# A helical minibinder against a Chloroflexota manganese transport regulator

The site on this manganese transport regulator from Chloroflexota mixes aromatic and aliphatic side chains with both acidic and basic ones. A binder has to cover the greasy part while giving the nearby charges either a partner or access to water. The design here is a 70-residue minibinder that meets the site with two helices.

Target sequence: MSFMNMVDKDKLSRATEDYLKSIYELERENSPVSTNALALKMGFAPSSITGMLKKISTNSPTLINYEARKGVVLTNVGQKVALEIIRHHRLIELYLTKALGYSSDKVHEEADRLEHVISEEFEDKIALILGDPKIDPHGEPIPSKDDTIIDKDQ

Starting binder: SEREEKIRKAKKALKFLKSQEKKVERRLKELEKRKKDEDTKNAISKAKEFLMELRKPIKVVKKRLKKLKQ

A model of the two together, with the target as the first chain:
């Protein structure tokens, strides 16, 4: 029950989920994540980044810790949300390629659209169909459903 | 045969996708009966988008089945 009792994902905006995912990816390189690094990664103006980070920081439960001159880090809950979206993306990519025959050049964009909107049941069923895979088509780890292994990439 | 196995896998995928489409349609109907607070509006928006995005792979698999049966 790592995610669903702490944050209802139907309540988070797509923009919020994209920010959390981007912060997670950058945090693996350097933490705290600077607003300039985030602006570059997402292709937004720094003022837009700052405004959105202030908005996200008001969420309950708390998803990020943001300090204007120090940058942003994910809270434990924020990290679980980001990993859930990454898991959705990588499972969808694998399902689209292996089960449905999508070409590698089309699969990423389709996964980007589906990752925010699939139901928990759909995710569970494609994971089952795929045999609970640990690695996506690109060799990237698929985060497990259990939150205790998020940093270990099972 | 290899062709028959591909047809069987595509039919299985289509059955799964269409069952999920029906479930999302039922959930959307149920949500639209509720009072429209912000949580319900968000759930309706996400369900509508999921339905729209789910129909794309359904179309892909249907095309694949037509090619395999020709």
């Amino acid at each position: 029950m790592s995610f669903m009792n702490m944050v209802d994902k139907d309540k988070l905006s797509r923009a919020t989920e994209d920010y959390l995912k981007s912060i997670y990816e950058l945090e693996r390189e350097n933490s705290p994540v600077s607003t300039n690094a985030l602006a570059l990664k997402m292709g937004f103006a720094p003022s837009s980044i700052t405004g959105m980070l202030k908005k996200i920081s008001t969420n309950s439960p708390t998803l990020i810790n943001y300090e204007a001159r120090k940058g942003v880090v994910l809270t434990n809950v924020g990290q679980k949300v980001a990993l859930e979206i990454i898991r959705h993306h990588r499972l969808i990519e694998l399902y689209l390629t292996k089960a449905l025959g999508y070409s590698s050049d089309k699969v990423h964009e389709e996964a980007d659209r589906l990752e925010h909107v699939i139901s928990e049941e759909f995710e569970d069923k494609i994971a089952l169909i795929l045999g609970d895979p640990k690695i996506d088509p690109h060799g990237e780890p698929i985060p497990s459903k259990d939150d205790t292994i998020i940093d270990k990439d099972q | 045969s290899e062709r028959e196995e591909k047809i069987r896998k595509a039919k299985k995928a289509l059955k799964f996708l269409k069952s999920q489409e029906k479930k999302v349609e039922r959930r959307l109907k149920e949500l639209e009966k509720r009072k429209k607070d912000e949580d319900t509006k968000n759930a309706i928006s996400k369900a509508k988008e999921f339905l729209m995005e789910l129909r794309k792979p359904i179309k892909v698999v249907k095309k694949r089945l037509k090619k395999l049966k020709q």

The structures and binding effects described here may be plausible, but all are predictions and none is a measurement. Each mutant is made from the current lead, initially the starting binder, and compared with it.

## The middle of helix 2 and the polar rim

K46L with F50Y is strongly disfavored by the calculation. In the lead, binder K46 hydrogen-bonds to the backbone of target K9 and L12, while F50 nestles among target L114, V117, I118 and F122. Leucine cannot make those hydrogen bonds, and tyrosine brings a hydroxyl into greasy surroundings. Either could be costly, but the mutant has no reliable pose to inspect.

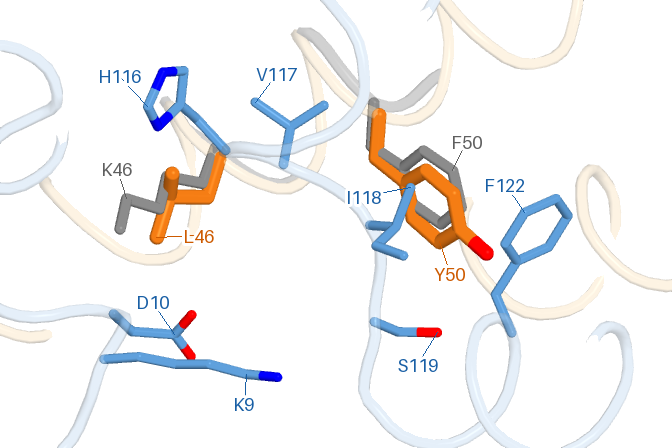
K46L and F50Y laid onto the earlier design's pose near target K9, D10, V117, I118 and F122, with old side chains gray, new ones orange and target residues blue. These views use one predicted model apiece and draw its polar contacts as dashes; the discussion ignores those that don't recur across predictions.

K23N with E53W leaves the calculation indifferent. Binder position 23 trades a salt bridge with target E121 for a hydrogen bond. W53 gives up the salt bridge to target R113 but reaches L96 and hydrogen-bonds to E110, replacing a like-charge pairing. Binder K46 gains contacts while F50, L54 and V60 lose some, so the changes may cancel.

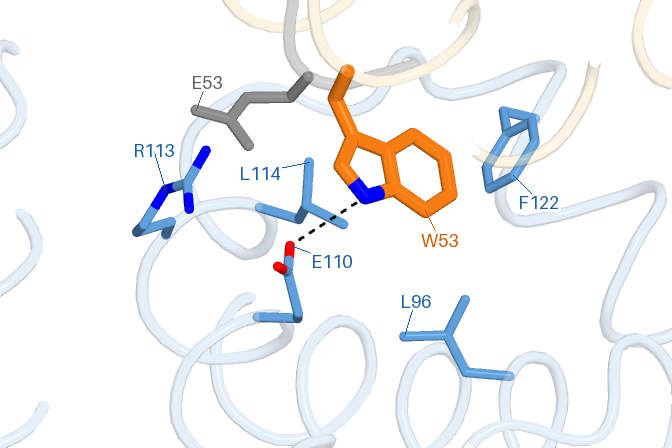
E53W with target L96, E110, R113 and L114.

The calculation disfavors K23R with R64H. Arginine keeps the positive charge that binder K23 offers target E121, in a different shape, and histidine shortens a side chain that only grazes target A99, L100 and G101. The binder can no longer be placed with confidence, and neither substitution can be singled out.

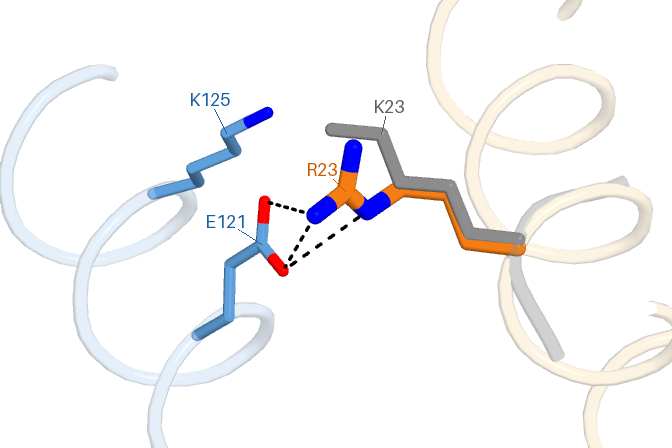
K23R beside target E121 and K125.

F50L alone is also disfavored, and its binding mode is uncertain. Leucine remains hydrophobic but probably cannot span target L114, V117, I118 and F122 as the broad, flat ring does.

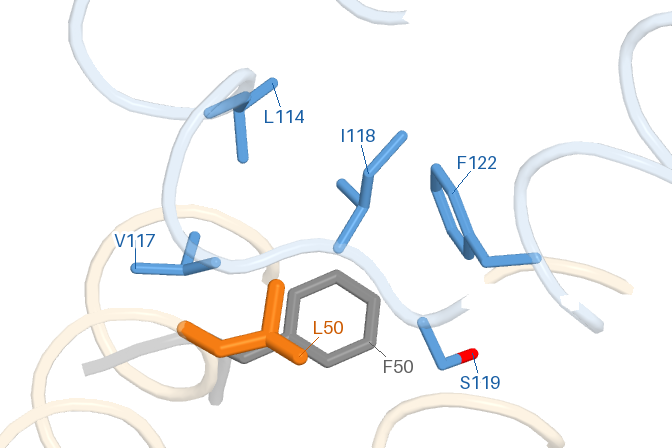
F50L among target L114, V117, I118 and F122.

N42E with R64F is heavily disfavored. Both binder positions are peripheral, with N42 brushing target D10 and R64 skirting L100. Glutamate might repel D10, but no dependable model of the complex emerges, and the faint original contacts do not explain so large a drop.

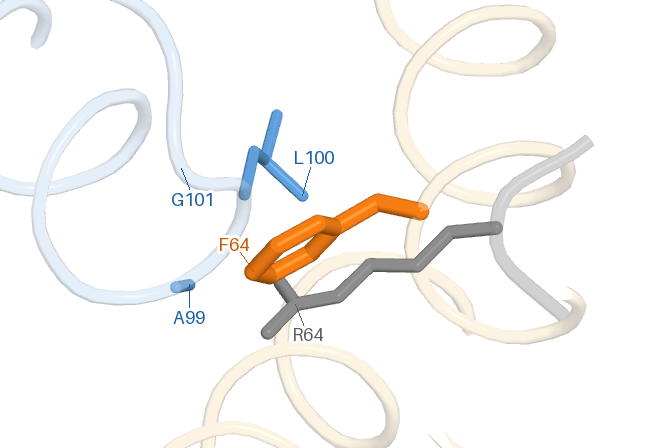
R64F near target A99, L100 and G101.

## Helix 1 and the hydrophobic patch

K9Q is favored by the calculation and becomes the current lead. Neither lysine nor glutamine at this helix 1 position of the binder touches the target consistently, so contacts do not explain the gain. Removing a positive charge from a lysine-rich helix may help indirectly.

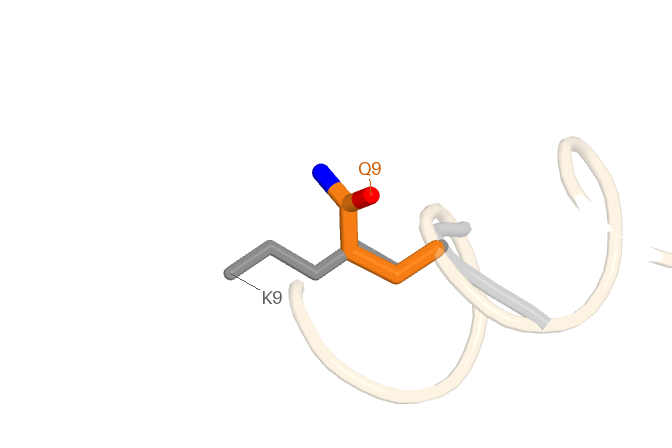
K9Q, with no target residue close enough to be drawn.

The pair F16I and E49D is strongly disfavored and yields no trustworthy pose. Binder F16 lies against target Y95, F122, K125, I126 and I129, and E49 forms a salt bridge with target R14. Isoleucine offers less surface and aspartate less reach, so both contacts could suffer.

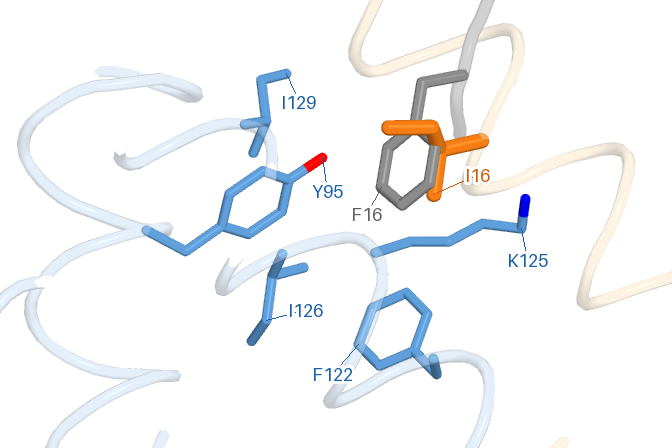
F16I facing target Y95, F122, K125, I126 and I129.

For L17F, the calculation is sharply unfavorable. Binder L17 rests against target L100, and a rigid ring may be hard to accommodate there in this lead. With the mutant's placement unresolved, crowding is only a guess.

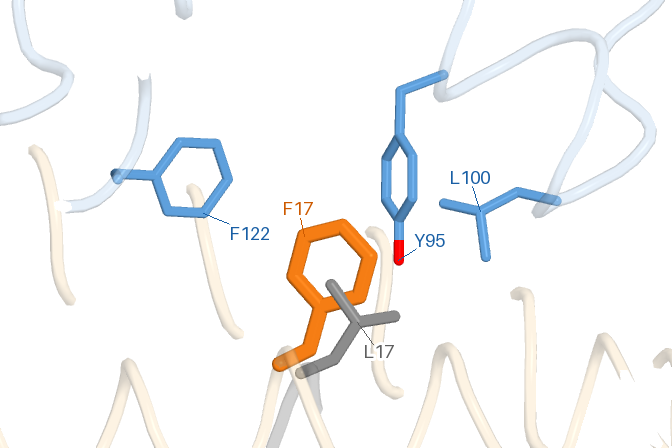
L17F near target Y95, L100 and F122.

## Helix 2 between target L100 and F122

V61A is favored and joins K9Q in the current lead. Alanine keeps only a glancing contact with target L100, where valine sat against it. Elsewhere, binder K56 gains a salt bridge to target E110, while L54 loosens from target F122 and R64 loses a hydrogen bond to the backbone of target L100. The smaller residue may let the helix settle differently, and alanine also suits a helix better than valine does.

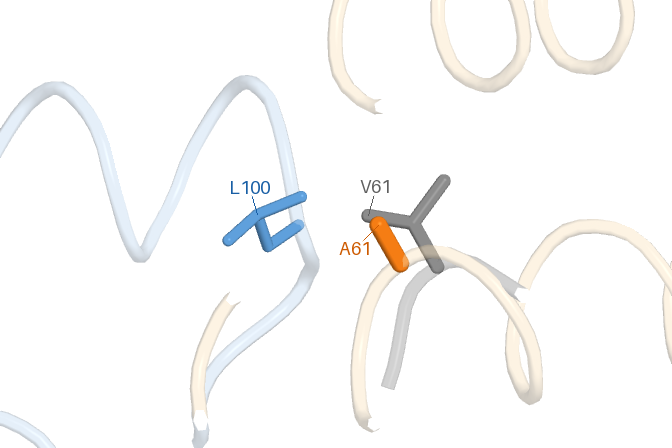
V61A beside target L100.

The calculation strongly disfavors F50I, leaving the binder without a well-defined position. Like leucine, isoleucine lacks the ring that spans target L114, V117, I118 and F122, and its branching near the backbone may make the fit poorer still.

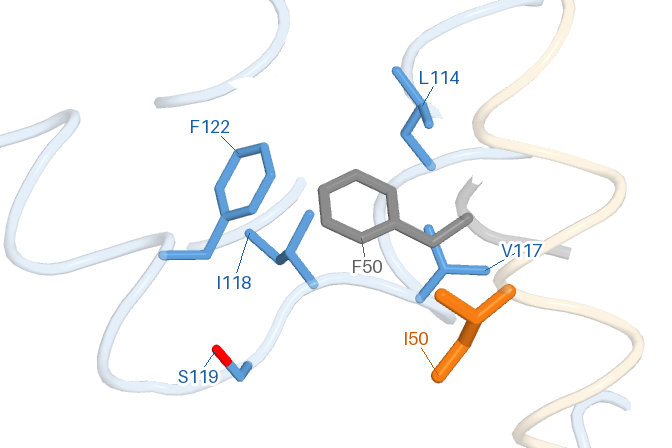
F50I among target L114, V117, I118 and F122.

P57F is neither favored nor disfavored. Binder P57 touches target L96, and phenylalanine extends this to L100, Y102 and L114. Binder Q20 and N42 gain hydrogen bonds, but L17 loses target F122. The larger footprint brings no clear predicted benefit, and the lead keeps proline.

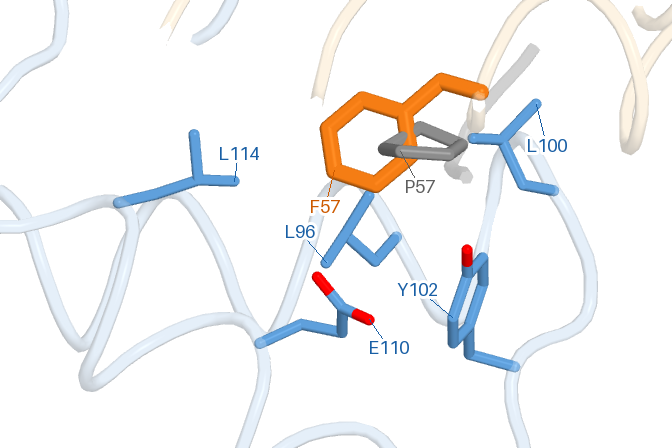
P57F with target L96, L100, Y102 and L114.

## Both helices around target Y95 and F122

F16Q with E49L is strongly disfavored by the calculation. It puts a polar amide where the binder's ring covers target Y95 and F122, and a hydrocarbon where its carboxylate pairs with target R14. Both look mismatched, though no convincing complex forms and their effects cannot be separated.

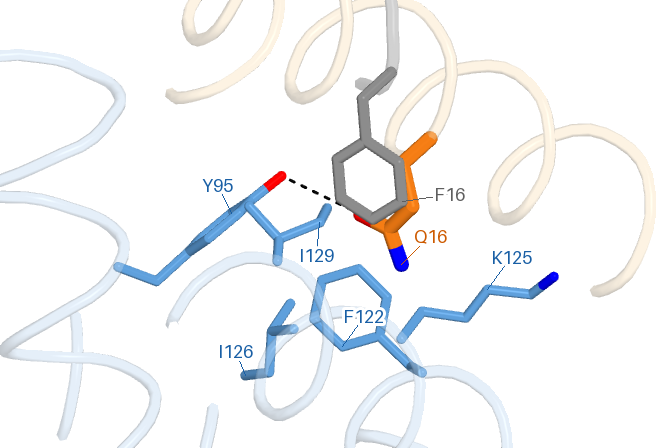
F16Q facing target Y95, F122, I126 and I129.

L17F, now on the lead carrying V61A, comes out neutral and is not kept. The ring retains leucine's contacts with target L100 and F122 and adds Y95 and L96. Binder A13, A61 and R64 gain contacts with target L100, but K56 loses its salt bridge to target E110. Since V61A is the only difference from the earlier L17F mutant, the smaller residue at 61 plausibly makes room for the ring.

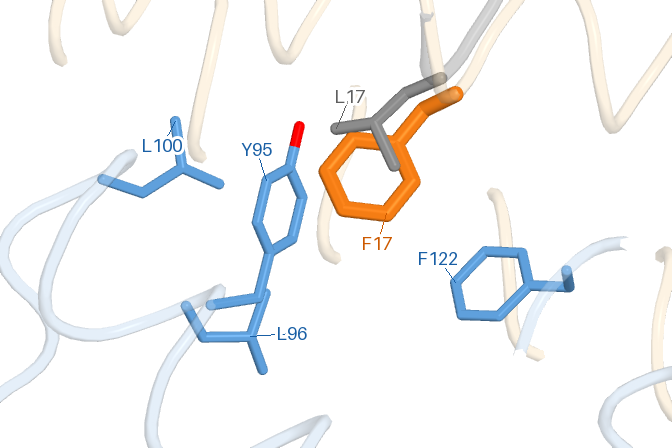
L17F with target Y95, L96, L100 and F122.

Q20M is disfavored. Methionine keeps binder Q20's contact with target F122 and adds K125, so lost packing is not the explanation. A polar amide may be more at home on this charged margin.

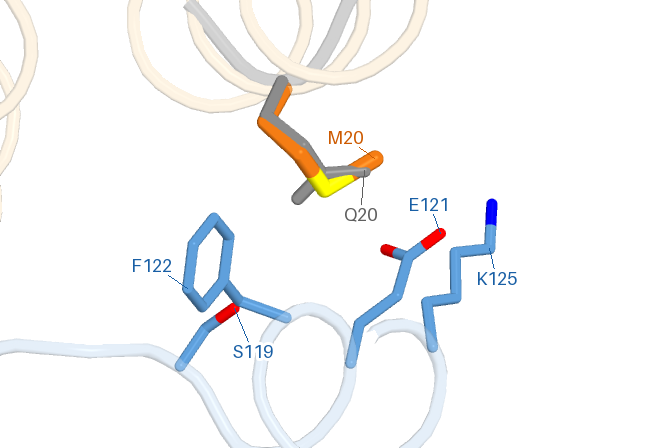
Q20M near target E121, F122 and K125.

The calculation also disfavors L54A. Binder L54 only skims target F122, and alanine has no lasting contact. However, binder F16 also loses target I129, L17 loses target L100, and K56 loses its salt bridge to target E110. This suggests that L54 braces the binder's other interface residues.

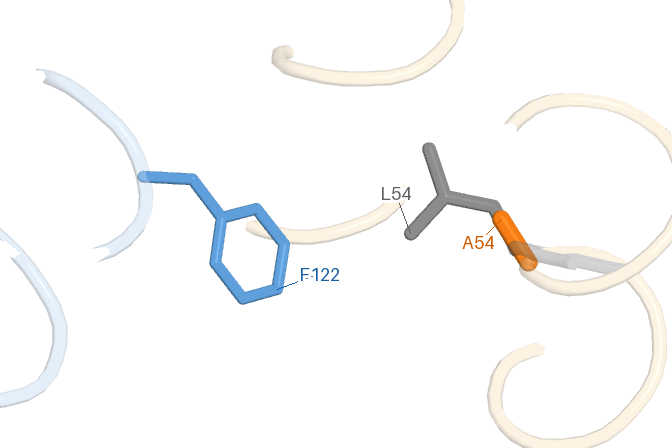
L54A beside target F122.

F16L is strongly disfavored, with no reliable docking arrangement. This substitution isolates binder position 16 and suggests that a greasy side chain is not enough: the surface from target Y95 and F122 across to I129 seems to need the ring's breadth.

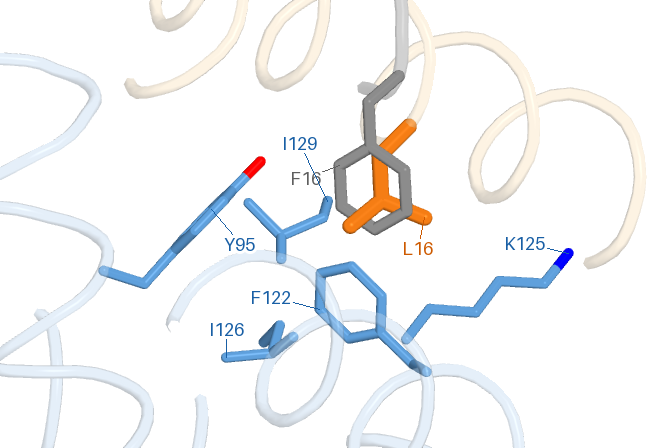
F16L facing target Y95, F122, K125, I126 and I129.

## The charged margins and the aromatic patch

E49K with R64H is heavily disfavored. Lysine replaces the binder's salt bridge to target R14 with a potential repulsion, and histidine may not preserve R64's contact with target L100. Charge reversal is a natural suspect, but the pose is uncertain and R64H also appears in an earlier disfavored pair.

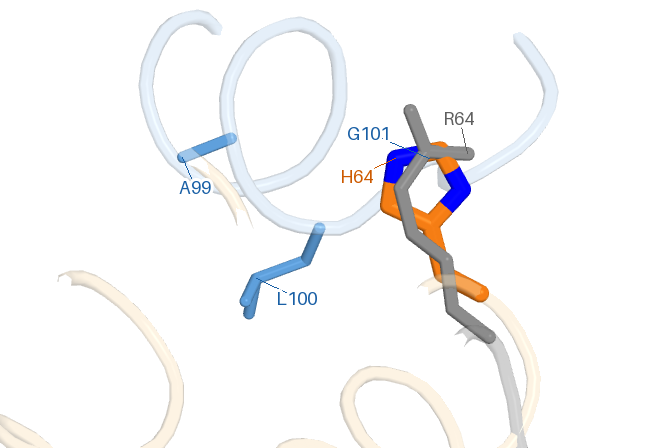
R64H near target A99, L100 and G101.

The calculation comes down hard against F16V, and the interface is again unresolved. Valine is smaller even than leucine and would presumably leave much of target Y95, F122, I126 and I129 uncovered.

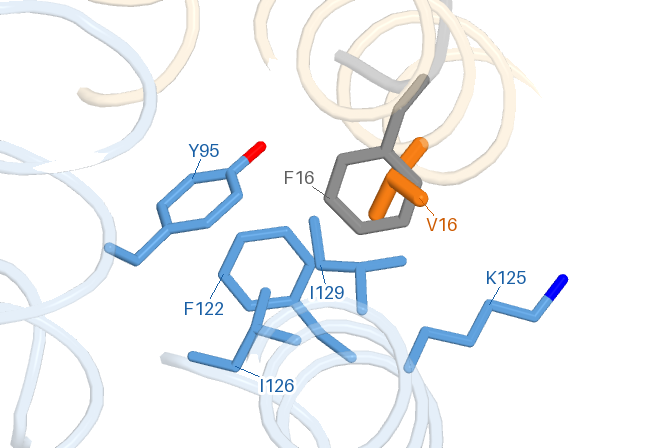
F16V facing target Y95, F122, I126 and I129.

S19D with K56R is favored, and both pass into the current lead. Binder position 19 has no persistent target contact before or after. R56 keeps lysine's salt bridge to target E110 and now also lies against R113, despite their shared charge. The flat guanidinium group may suit this spot, but aspartate could contribute indirectly, so the credit belongs to the pair.

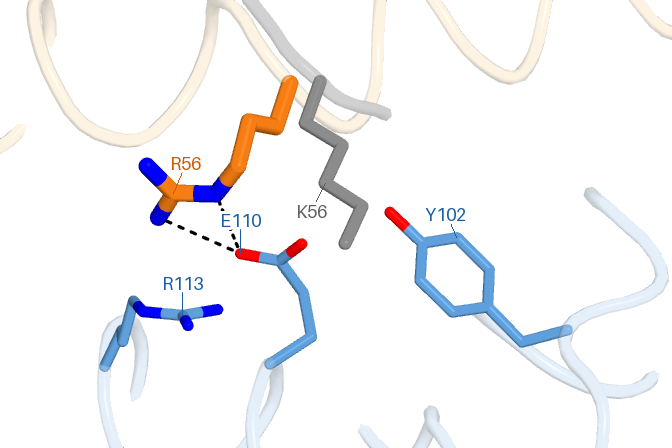
K56R with target Y102, E110 and R113.

## The interface as a whole

The best design carries K9Q, S19D, K56R and V61A. The calculation strongly favors it over the starting binder and models its interface with confidence.

Final binder: SEREEKIRQAKKALKFLKDQEKKVERRLKELEKRKKDEDTKNAISKAKEFLMELRRPIKVAKKRLKKLKQ

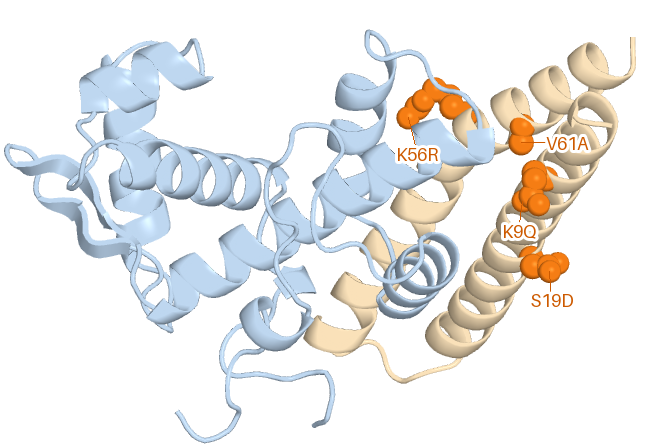
The whole final complex, with the target pale blue, the binder pale orange and side chains that differ from the start as orange spheres.

The predictions favor a phenylalanine on each binder helix, both meeting target F122. Binder F16 also covers target Y95, I126 and I129, and F50 covers target L114, V117 and I118. Every mutant replacing either ring is disfavored, including single aliphatic substitutions. Around this core, the models favor leucine at binder 54, a small residue at 61, and glutamine over methionine at 20. Binder L17 suffices against target L100.

At the rim, the favored design pairs binder K23 with target E121, K46 with target E17 and the backbone of target K9, E49 with target R14, and R56 with target E110. Complementary charges look worth keeping, although these positions are only changed alongside others and losing the charge at 23 is tolerated in one pair. The predictions argue against shrinking the two rings, trimming L54, or adding bulk merely to gain contacts: aromatics at binder 17, 53 and 57 at best break even.